Q: The target is the ribosomal processing cysteine protease Prp from Eubacteriales.

Target sequence: MITIDIVRNKNNEIIGFTTSGHAYADEPGRDIVCAAVSMLTQTIVLGLYEVLEVKAAYSIKHGYLTCSIPEDISREKRQQVNILFETMVVGLKNIQENYCQYIDLHDKEV

Starting minibinder sequence: SLAREERRTYGRFIRALRRGSPAADRDQRRSDRLLMQISDRYEEDVAARALKLFAKQFAKFYEQNKDSPDALVQAQAMGGVFTYLIRQIEAAND

Predicted complex (target, then binder):
Amino acid sequence: MITIDIVRNKNNEIIGFTTSGHAYADEPGRDIVCAAVSMLTQTIVLGLYEVLEVKAAYSIKHGYLTCSIPEDISREKRQQVNILFETMVVGLKNIQENYCQYIDLHDKEV
Amino acid sequence: SLAREERRTYGRFIRALRRGSPAADRDQRRSDRLLMQISDRYEEDVAARALKLFAKQFAKFYEQNKDSPDALVQAQAMGGVFTYLIRQIEAAND
């Protein structure tokens, strides 16, 4: 099961996400879903850099991948970044619709 | 409208890809052409620039991976992406 946690601020804007899960070599459907999630997130990061000139901070620690955007960006830039992050969420939901046994998307305010 | 034609074309692409039909290649190329037409109309719009980037990245991926089961999973994810971004373009410019 690949788990994605969406992180939102008090204004319901996406400020980052975390992915976690286990790779099983004998589960081809899971490996395909992992690849799809990776391509989607890489394209989002590319869009942040090339379209919005924002460098996402991301790291891999103890089997978890995290990605975040600095909160000190302008209001206008924040809104544009959120368009890209909401795009990512839509893509993840479309993967989940067809592969729900391999992906669990958590999108809750904190 | 270009948006309606793109939605219809992408649906055909997905169905052809799911069946393993060679029509999938034709439908993908037509969808890509429509996505470029939509994105190029609003060159300064962030959603339009994002649509262009995602469409180019997917077309490149598809050409490299169309015989793989990965193609369908990626195409399904990208269908939602394209629909969402087109809606954002329309909301900002209509």

A: All structures and binding outcomes here come from computed models of the complex, not from measurements.

Q: The first mutant combines Q57I and F58Y in the binder's third helix. Gln57 rests against target Thr43, while Phe58 only grazes target Met39. What happens?

A: The pair gives a predicted loss, so the starting design remains the current lead. Ile57 touches target Thr43 and Leu46, but Tyr58 has no stable partner. Nearby, binder Leu53 loses target Leu46, and binder Phe54 trades target Thr87 for Leu84. That reshuffling may be the cost, though neither mutation can be blamed alone.

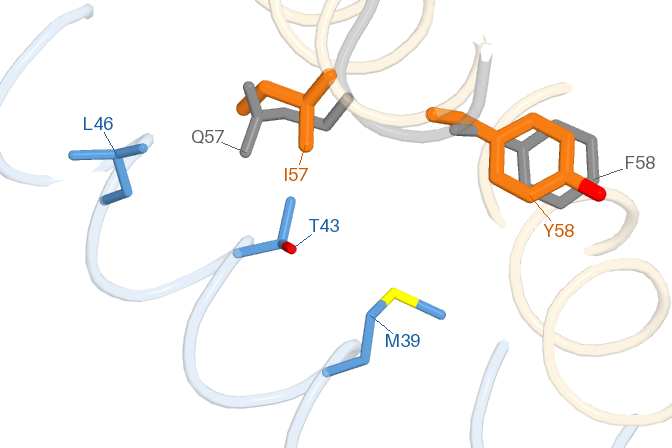
Q57I and F58Y beside target Met39, Thr43 and Leu46, with old side chains gray, new ones orange and target residues blue. Here and below, any dashes link polar atoms that lie close in one sampled model; only those that persist from model to model count as bonds in the text.

Q: In the binder's fourth helix, Val73 contacts target Ile32, Ala36 and Tyr99. How does V73I fare?

A: It is a predicted loss and is dropped. Isoleucine keeps those partners and adds target Val33 and Ile95, so the contacts do not explain the result.

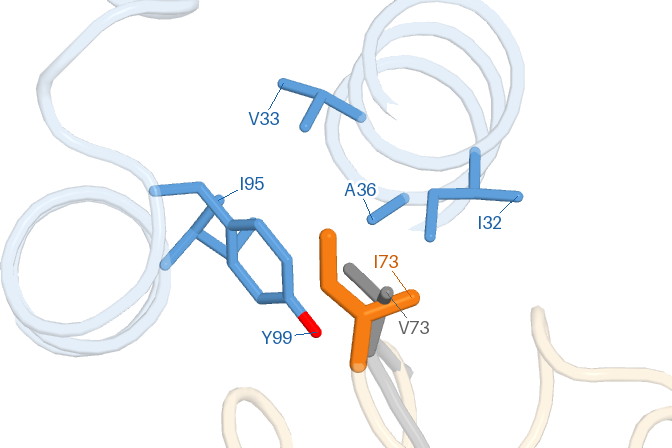
V73I among target Ile32, Val33, Ala36, Ile95 and Tyr99.

Q: What about Q57W, replacing the glutamine that lies against target Thr43?

A: The predicted loss is large, and the current lead stands. Trp57 touches target Met39 instead of Thr43, and binder Phe54 again shifts from target Thr87 to Leu84. The bulky ring probably cannot fit where glutamine sits. A new hydrogen bond from binder Gln76 to target Tyr99 apparently does not compensate.

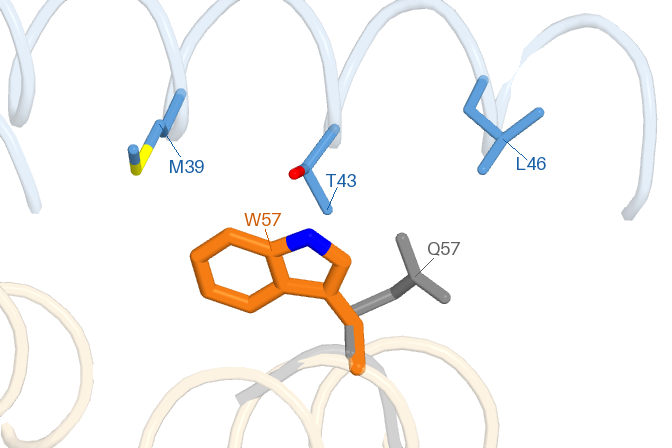
Q57W near target Met39, Thr43 and Leu46.

Q: Binder Val81, in the fourth helix, meets target Thr87. What does V81F do?

A: It brings a large predicted loss and is set aside. The ring reaches target Leu40, Ile44, Met88 and Gly91 as well as Thr87. However, binder Phe54 leaves target Thr87 and binder Asp70 leaves target Ile32. A large side chain here may push the helices out of position even as it gains partners.

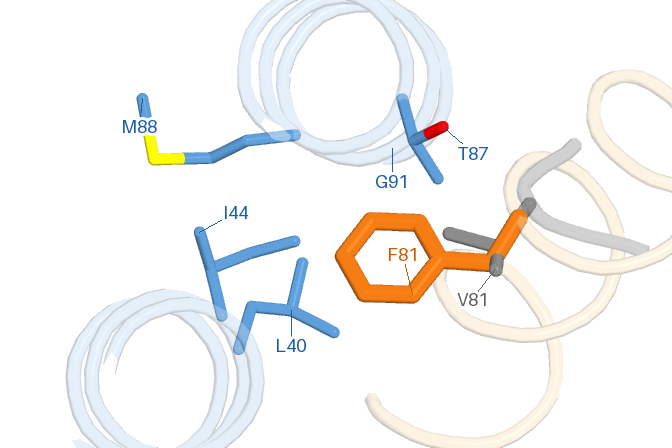
V81F with target Leu40, Ile44, Thr87, Met88 and Gly91.

Q: Arg49, in the binder's third helix, leans on target Val51. How does R49L compare?

A: The models predict a large loss, so arginine stays. The mutant cannot be placed reliably on the target, leaving its contacts unknown. Arginine offers both a long nonpolar stem and a hydrogen-bonding tip, and this spot may need more than leucine's shorter hydrocarbon.

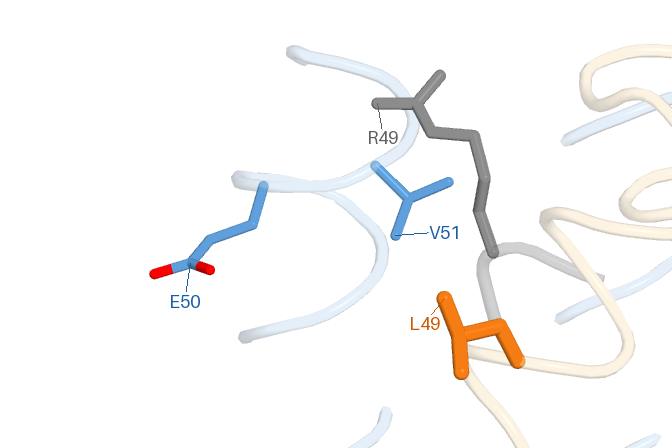
R49L, laid onto the earlier design's pose, beside target Glu50 and Val51.

Q: Suppose L53N and Q76N come together. Binder Leu53 touches target Leu46 from the third helix, and binder Gln76 touches target Asn98 from the fourth.

A: Together they cause a large predicted loss, and neither is kept. No trustworthy binding arrangement emerges. A polar amide plausibly suits target Leu46 poorly, but the two mutations are not separated.

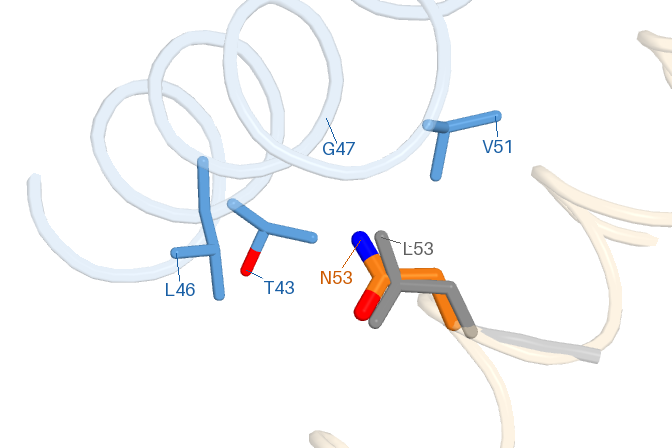
L53N near target Thr43, Leu46, Gly47 and Val51.

Q: And F61A with L72Q? Binder Phe61, in the third helix, lies against target Met39, while binder Leu72, in the fourth, has no consistent target contact.

A: A large predicted loss leaves the current lead in place. The models do not settle on a dependable complex. Removing two hydrophobic side chains could weaken the interface, the binder's own fold, or both.

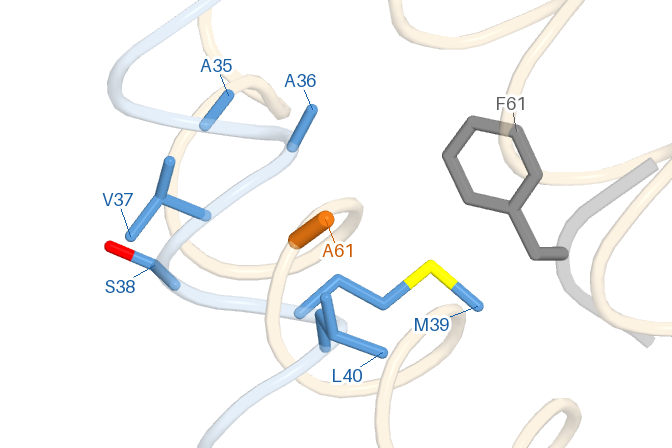
F61A, laid onto the earlier design's pose, with target residues Ala35 through Leu40.

Q: D70V and G80A both fall in the binder's fourth helix. Asp70 touches target Ile32, and Gly80 just brushes target Val90 and Asn94. What is the result?

A: This is a predicted gain, and the double mutant becomes the current lead. Val70 retains target Ile32, and Ala80 settles against target Asn94. Binder Ala77 now contacts that asparagine and makes a backbone hydrogen bond to it, while binder Met78 reaches target Met39. Valine likely suits a nonpolar neighbor better than charged aspartate does, and alanine generally steadies a helix relative to glycine. Either or both could be responsible.

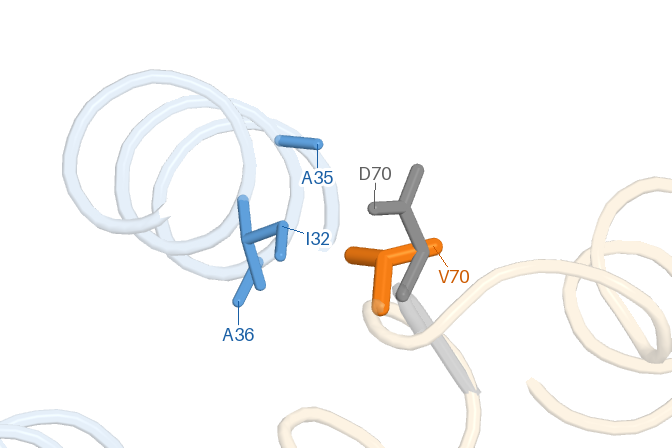
D70V beside target Ile32, Ala35 and Ala36.

Q: On the same helix, binder Gln74 contacts target Ala36 and Met39. What follows from Q74E?

A: A predicted gain follows, so Glu74 joins the current lead. It has the same partners as glutamine, and binder Val70 now also touches target Ala36. A small change in seating may help, but no salt bridge appears, and the contacts offer little explanation.

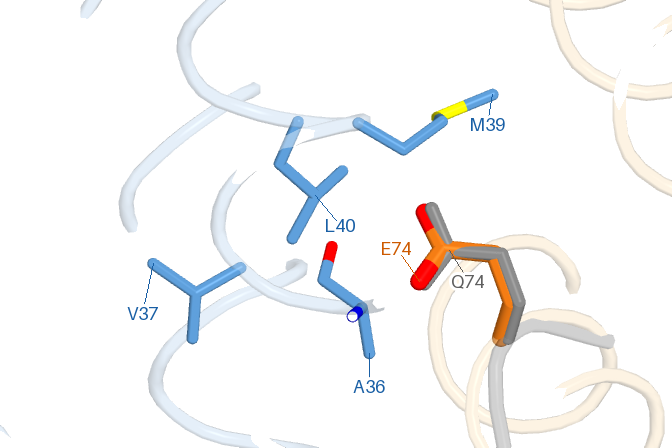
Q74E with target Ala36, Val37, Met39 and Leu40.

Q: Ala50, in the binder's third helix, scarcely reaches target Leu84. How does A50L do?

A: It yields a predicted gain and is carried forward. Leu50 nestles against target Val51 and Leu84. Binder Leu53 also picks up Val51 and binder Phe54 picks up Leu84, although binder Val46 loses target Leu52. Leucine seems to fill hydrophobic space that alanine leaves open.

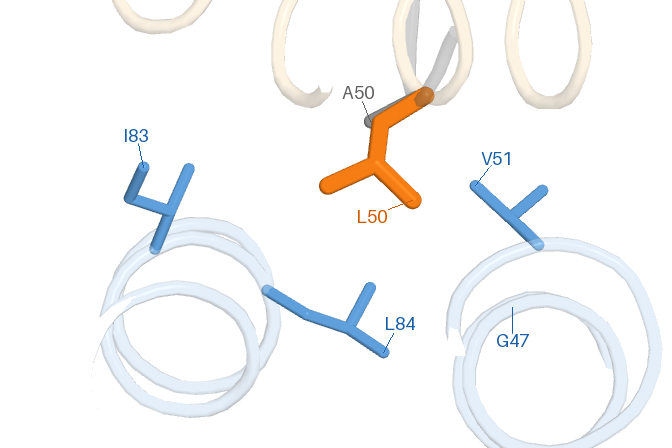
A50L among target Gly47, Val51, Ile83 and Leu84.

Q: What if F61A is made alone in the current lead, removing the ring that touches target Met39?

A: Predicted binding is about the same, and Phe61 is retained. Alanine only skims Met39, and binder Val70 and Ala77 lose some contact. The ring appears dispensable here. That does not pin the earlier loss on L72Q, because the rest of the binder has changed too.

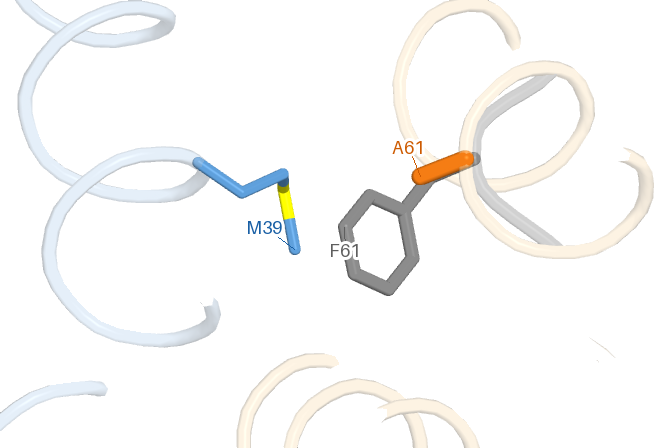
F61A beside target Met39.

Q: Tyr84, in the binder's fourth helix, lies across target Glu86, Thr87 and Val90. What about Y84W?

A: There is no clear predicted gain or loss, so tyrosine stays. Tryptophan covers the same residues, suggesting that either aromatic face serves this surface.

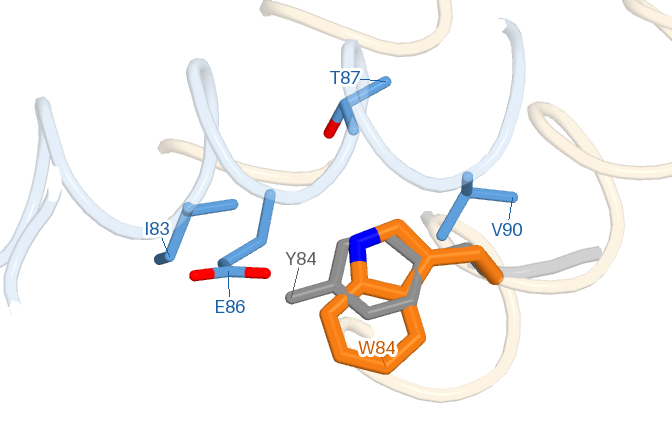
Y84W with target Ile83, Glu86, Thr87 and Val90.

Q: Binder Leu53 now touches target Thr43, Leu46 and Val51, and binder Glu74 touches target Ala36 and Met39. How do L53Y and E74M fare together?

A: They come out level in the predictions, and neither is adopted. Tyr53 keeps leucine's partners, adds target Gly47, and hydrogen-bonds to the backbone of Thr43 and Gly47. Met74 keeps glutamate's partners. Binder Gln57 loses target Leu46 and binder Ala77 loses its packing against target Asn94, which may offset the new bonds.

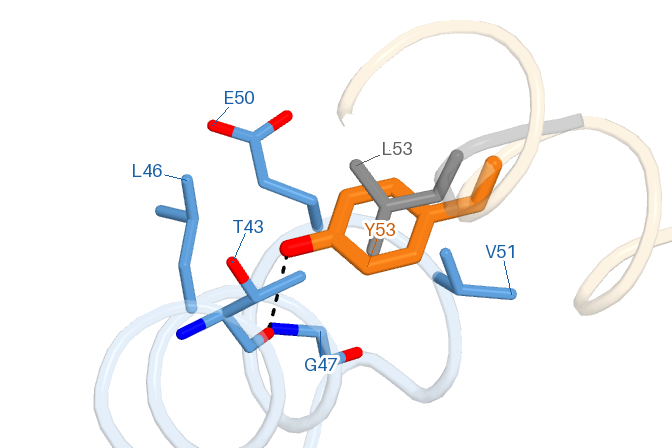
L53Y near target Thr43, Leu46, Gly47, Glu50 and Val51.

Q: Consider E74D with Q76M. Binder Glu74 meets target Ala36 and Met39, while binder Gln76 now has only glancing contact with target Asn94, Asn98 and Tyr99.

A: The prediction is essentially unchanged, as is the current lead. The shorter Asp74 holds Met39 but loses Ala36, and Met76 only brushes Asn94 and Asn98. Neither position seems to demand an exact fit in this pairing.

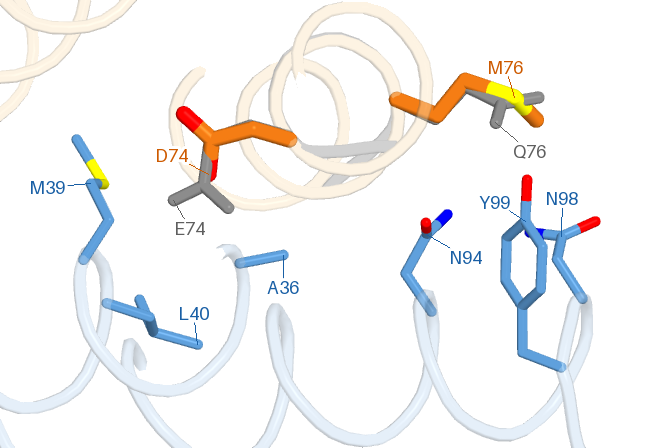
E74D and Q76M with target Ala36, Met39, Leu40, Asn94, Asn98 and Tyr99.

Q: From those same residues and contacts, what do E74Q and Q76G give?

A: They give a predicted tie and are not kept. Gln74 touches target Ala36 and Met39. The backbone of Gly76 hydrogen-bonds to target Asn94, while binder Ala77 loses its packing there. Since this undoes Q74E without an evident cost, either glycine compensates or glutamate's advantage depends on its surroundings.

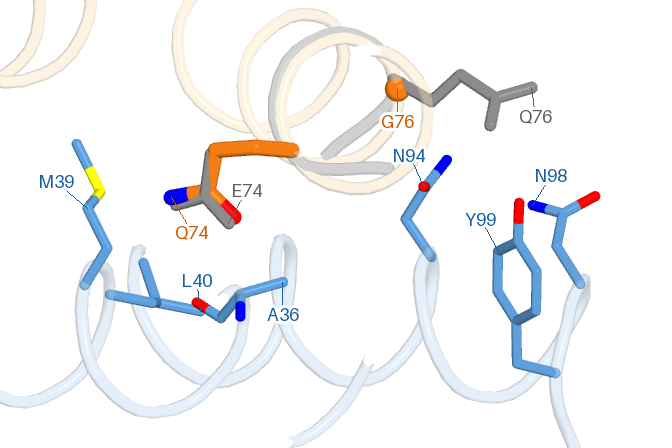
E74Q and Q76G with target Ala36, Met39, Leu40, Asn94, Asn98 and Tyr99.

Q: How does V73I behave in the current lead, where Val73 still contacts target Ile32, Ala36 and Tyr99?

A: This time the predicted effect is neutral, and valine remains. Ile73 adds target Ile95 but does not reach Val33 as it does in the starting design. The cost of the extra carbon seems to depend on context, and it helps in neither setting.

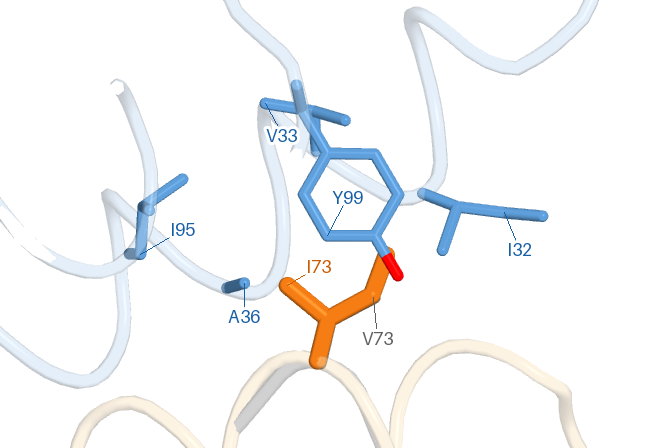
V73I beside target Ile32, Val33, Ala36, Ile95 and Tyr99.

Q: What about E74F with V81G? Binder Glu74 sits against target Ala36 and Met39, and binder Val81 against target Thr87.

A: Predicted binding hardly moves, so the current lead holds. Phe74 keeps both partners and adds target Leu40, whereas Gly81 only grazes target Thr87 and Val90. Binder Val70 and Val73 gain contact, while binder Leu53 and Ala77 lose some. The mutations might cancel out, or each might matter little.

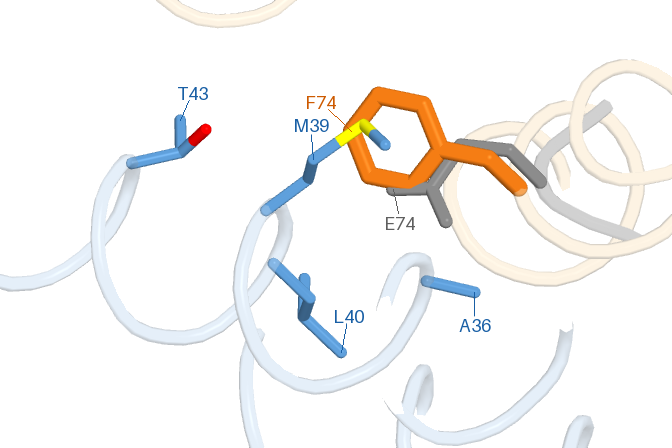
E74F near target Ala36, Met39, Leu40 and Thr43.

Q: Which design ranks best overall?

A: The one carrying A50L, D70V, Q74E and G80A. It shows a large predicted gain over the start, with a confidently modelled interface.

Its sequence: SLAREERRTYGRFIRALRRGSPAADRDQRRSDRLLMQISDRYEEDVAARLLKLFAKQFAKFYEQNKDSPVALVEAQAMGAVFTYLIRQIEAAND

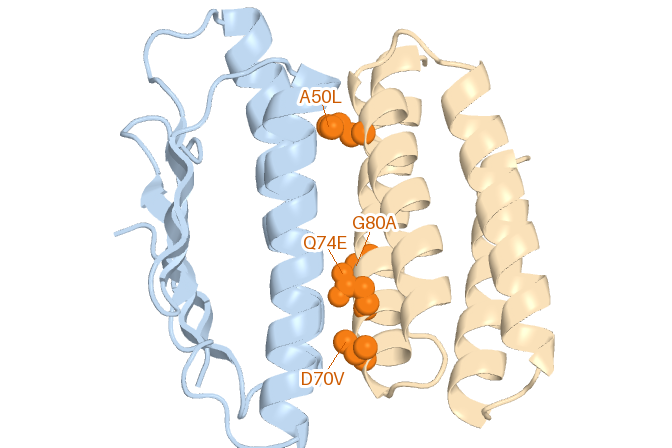
The whole final complex, with the target pale blue, the binder pale orange and side chains that differ from the start as orange spheres.

Q: What does this target want from a binder?

A: The predictions favor a mostly hydrophobic face formed by two helices. On the binder's third helix, Leu50, Leu53 and Phe54 cover target Thr43, Ile44, Leu46, Val51, Leu84 and Thr87. They are flanked by binder Gln57 and by Arg49, which hydrogen-bonds to the backbone of target Val51.

On the fourth helix, the models favor compact nonpolar residues: Val70 and Val73 at target Ile32 and Ala36, Ala77 and Ala80 at target Asn94, and Val81 at target Thr87. Binder position 84 accepts tyrosine or tryptophan. Glutamate brings a predicted gain at 74, though several replacements there are tolerated in double mutants.

The predictions argue against large rings at binder positions 57 and 81, and against leucine at 49. They also disfavor the pairs that make Leu53 or Leu72 a polar amide. Extra contacts alone are a poor guide: added bulk is favored at position 50, where there seems to be room, and disfavored where it appears to displace its neighbors.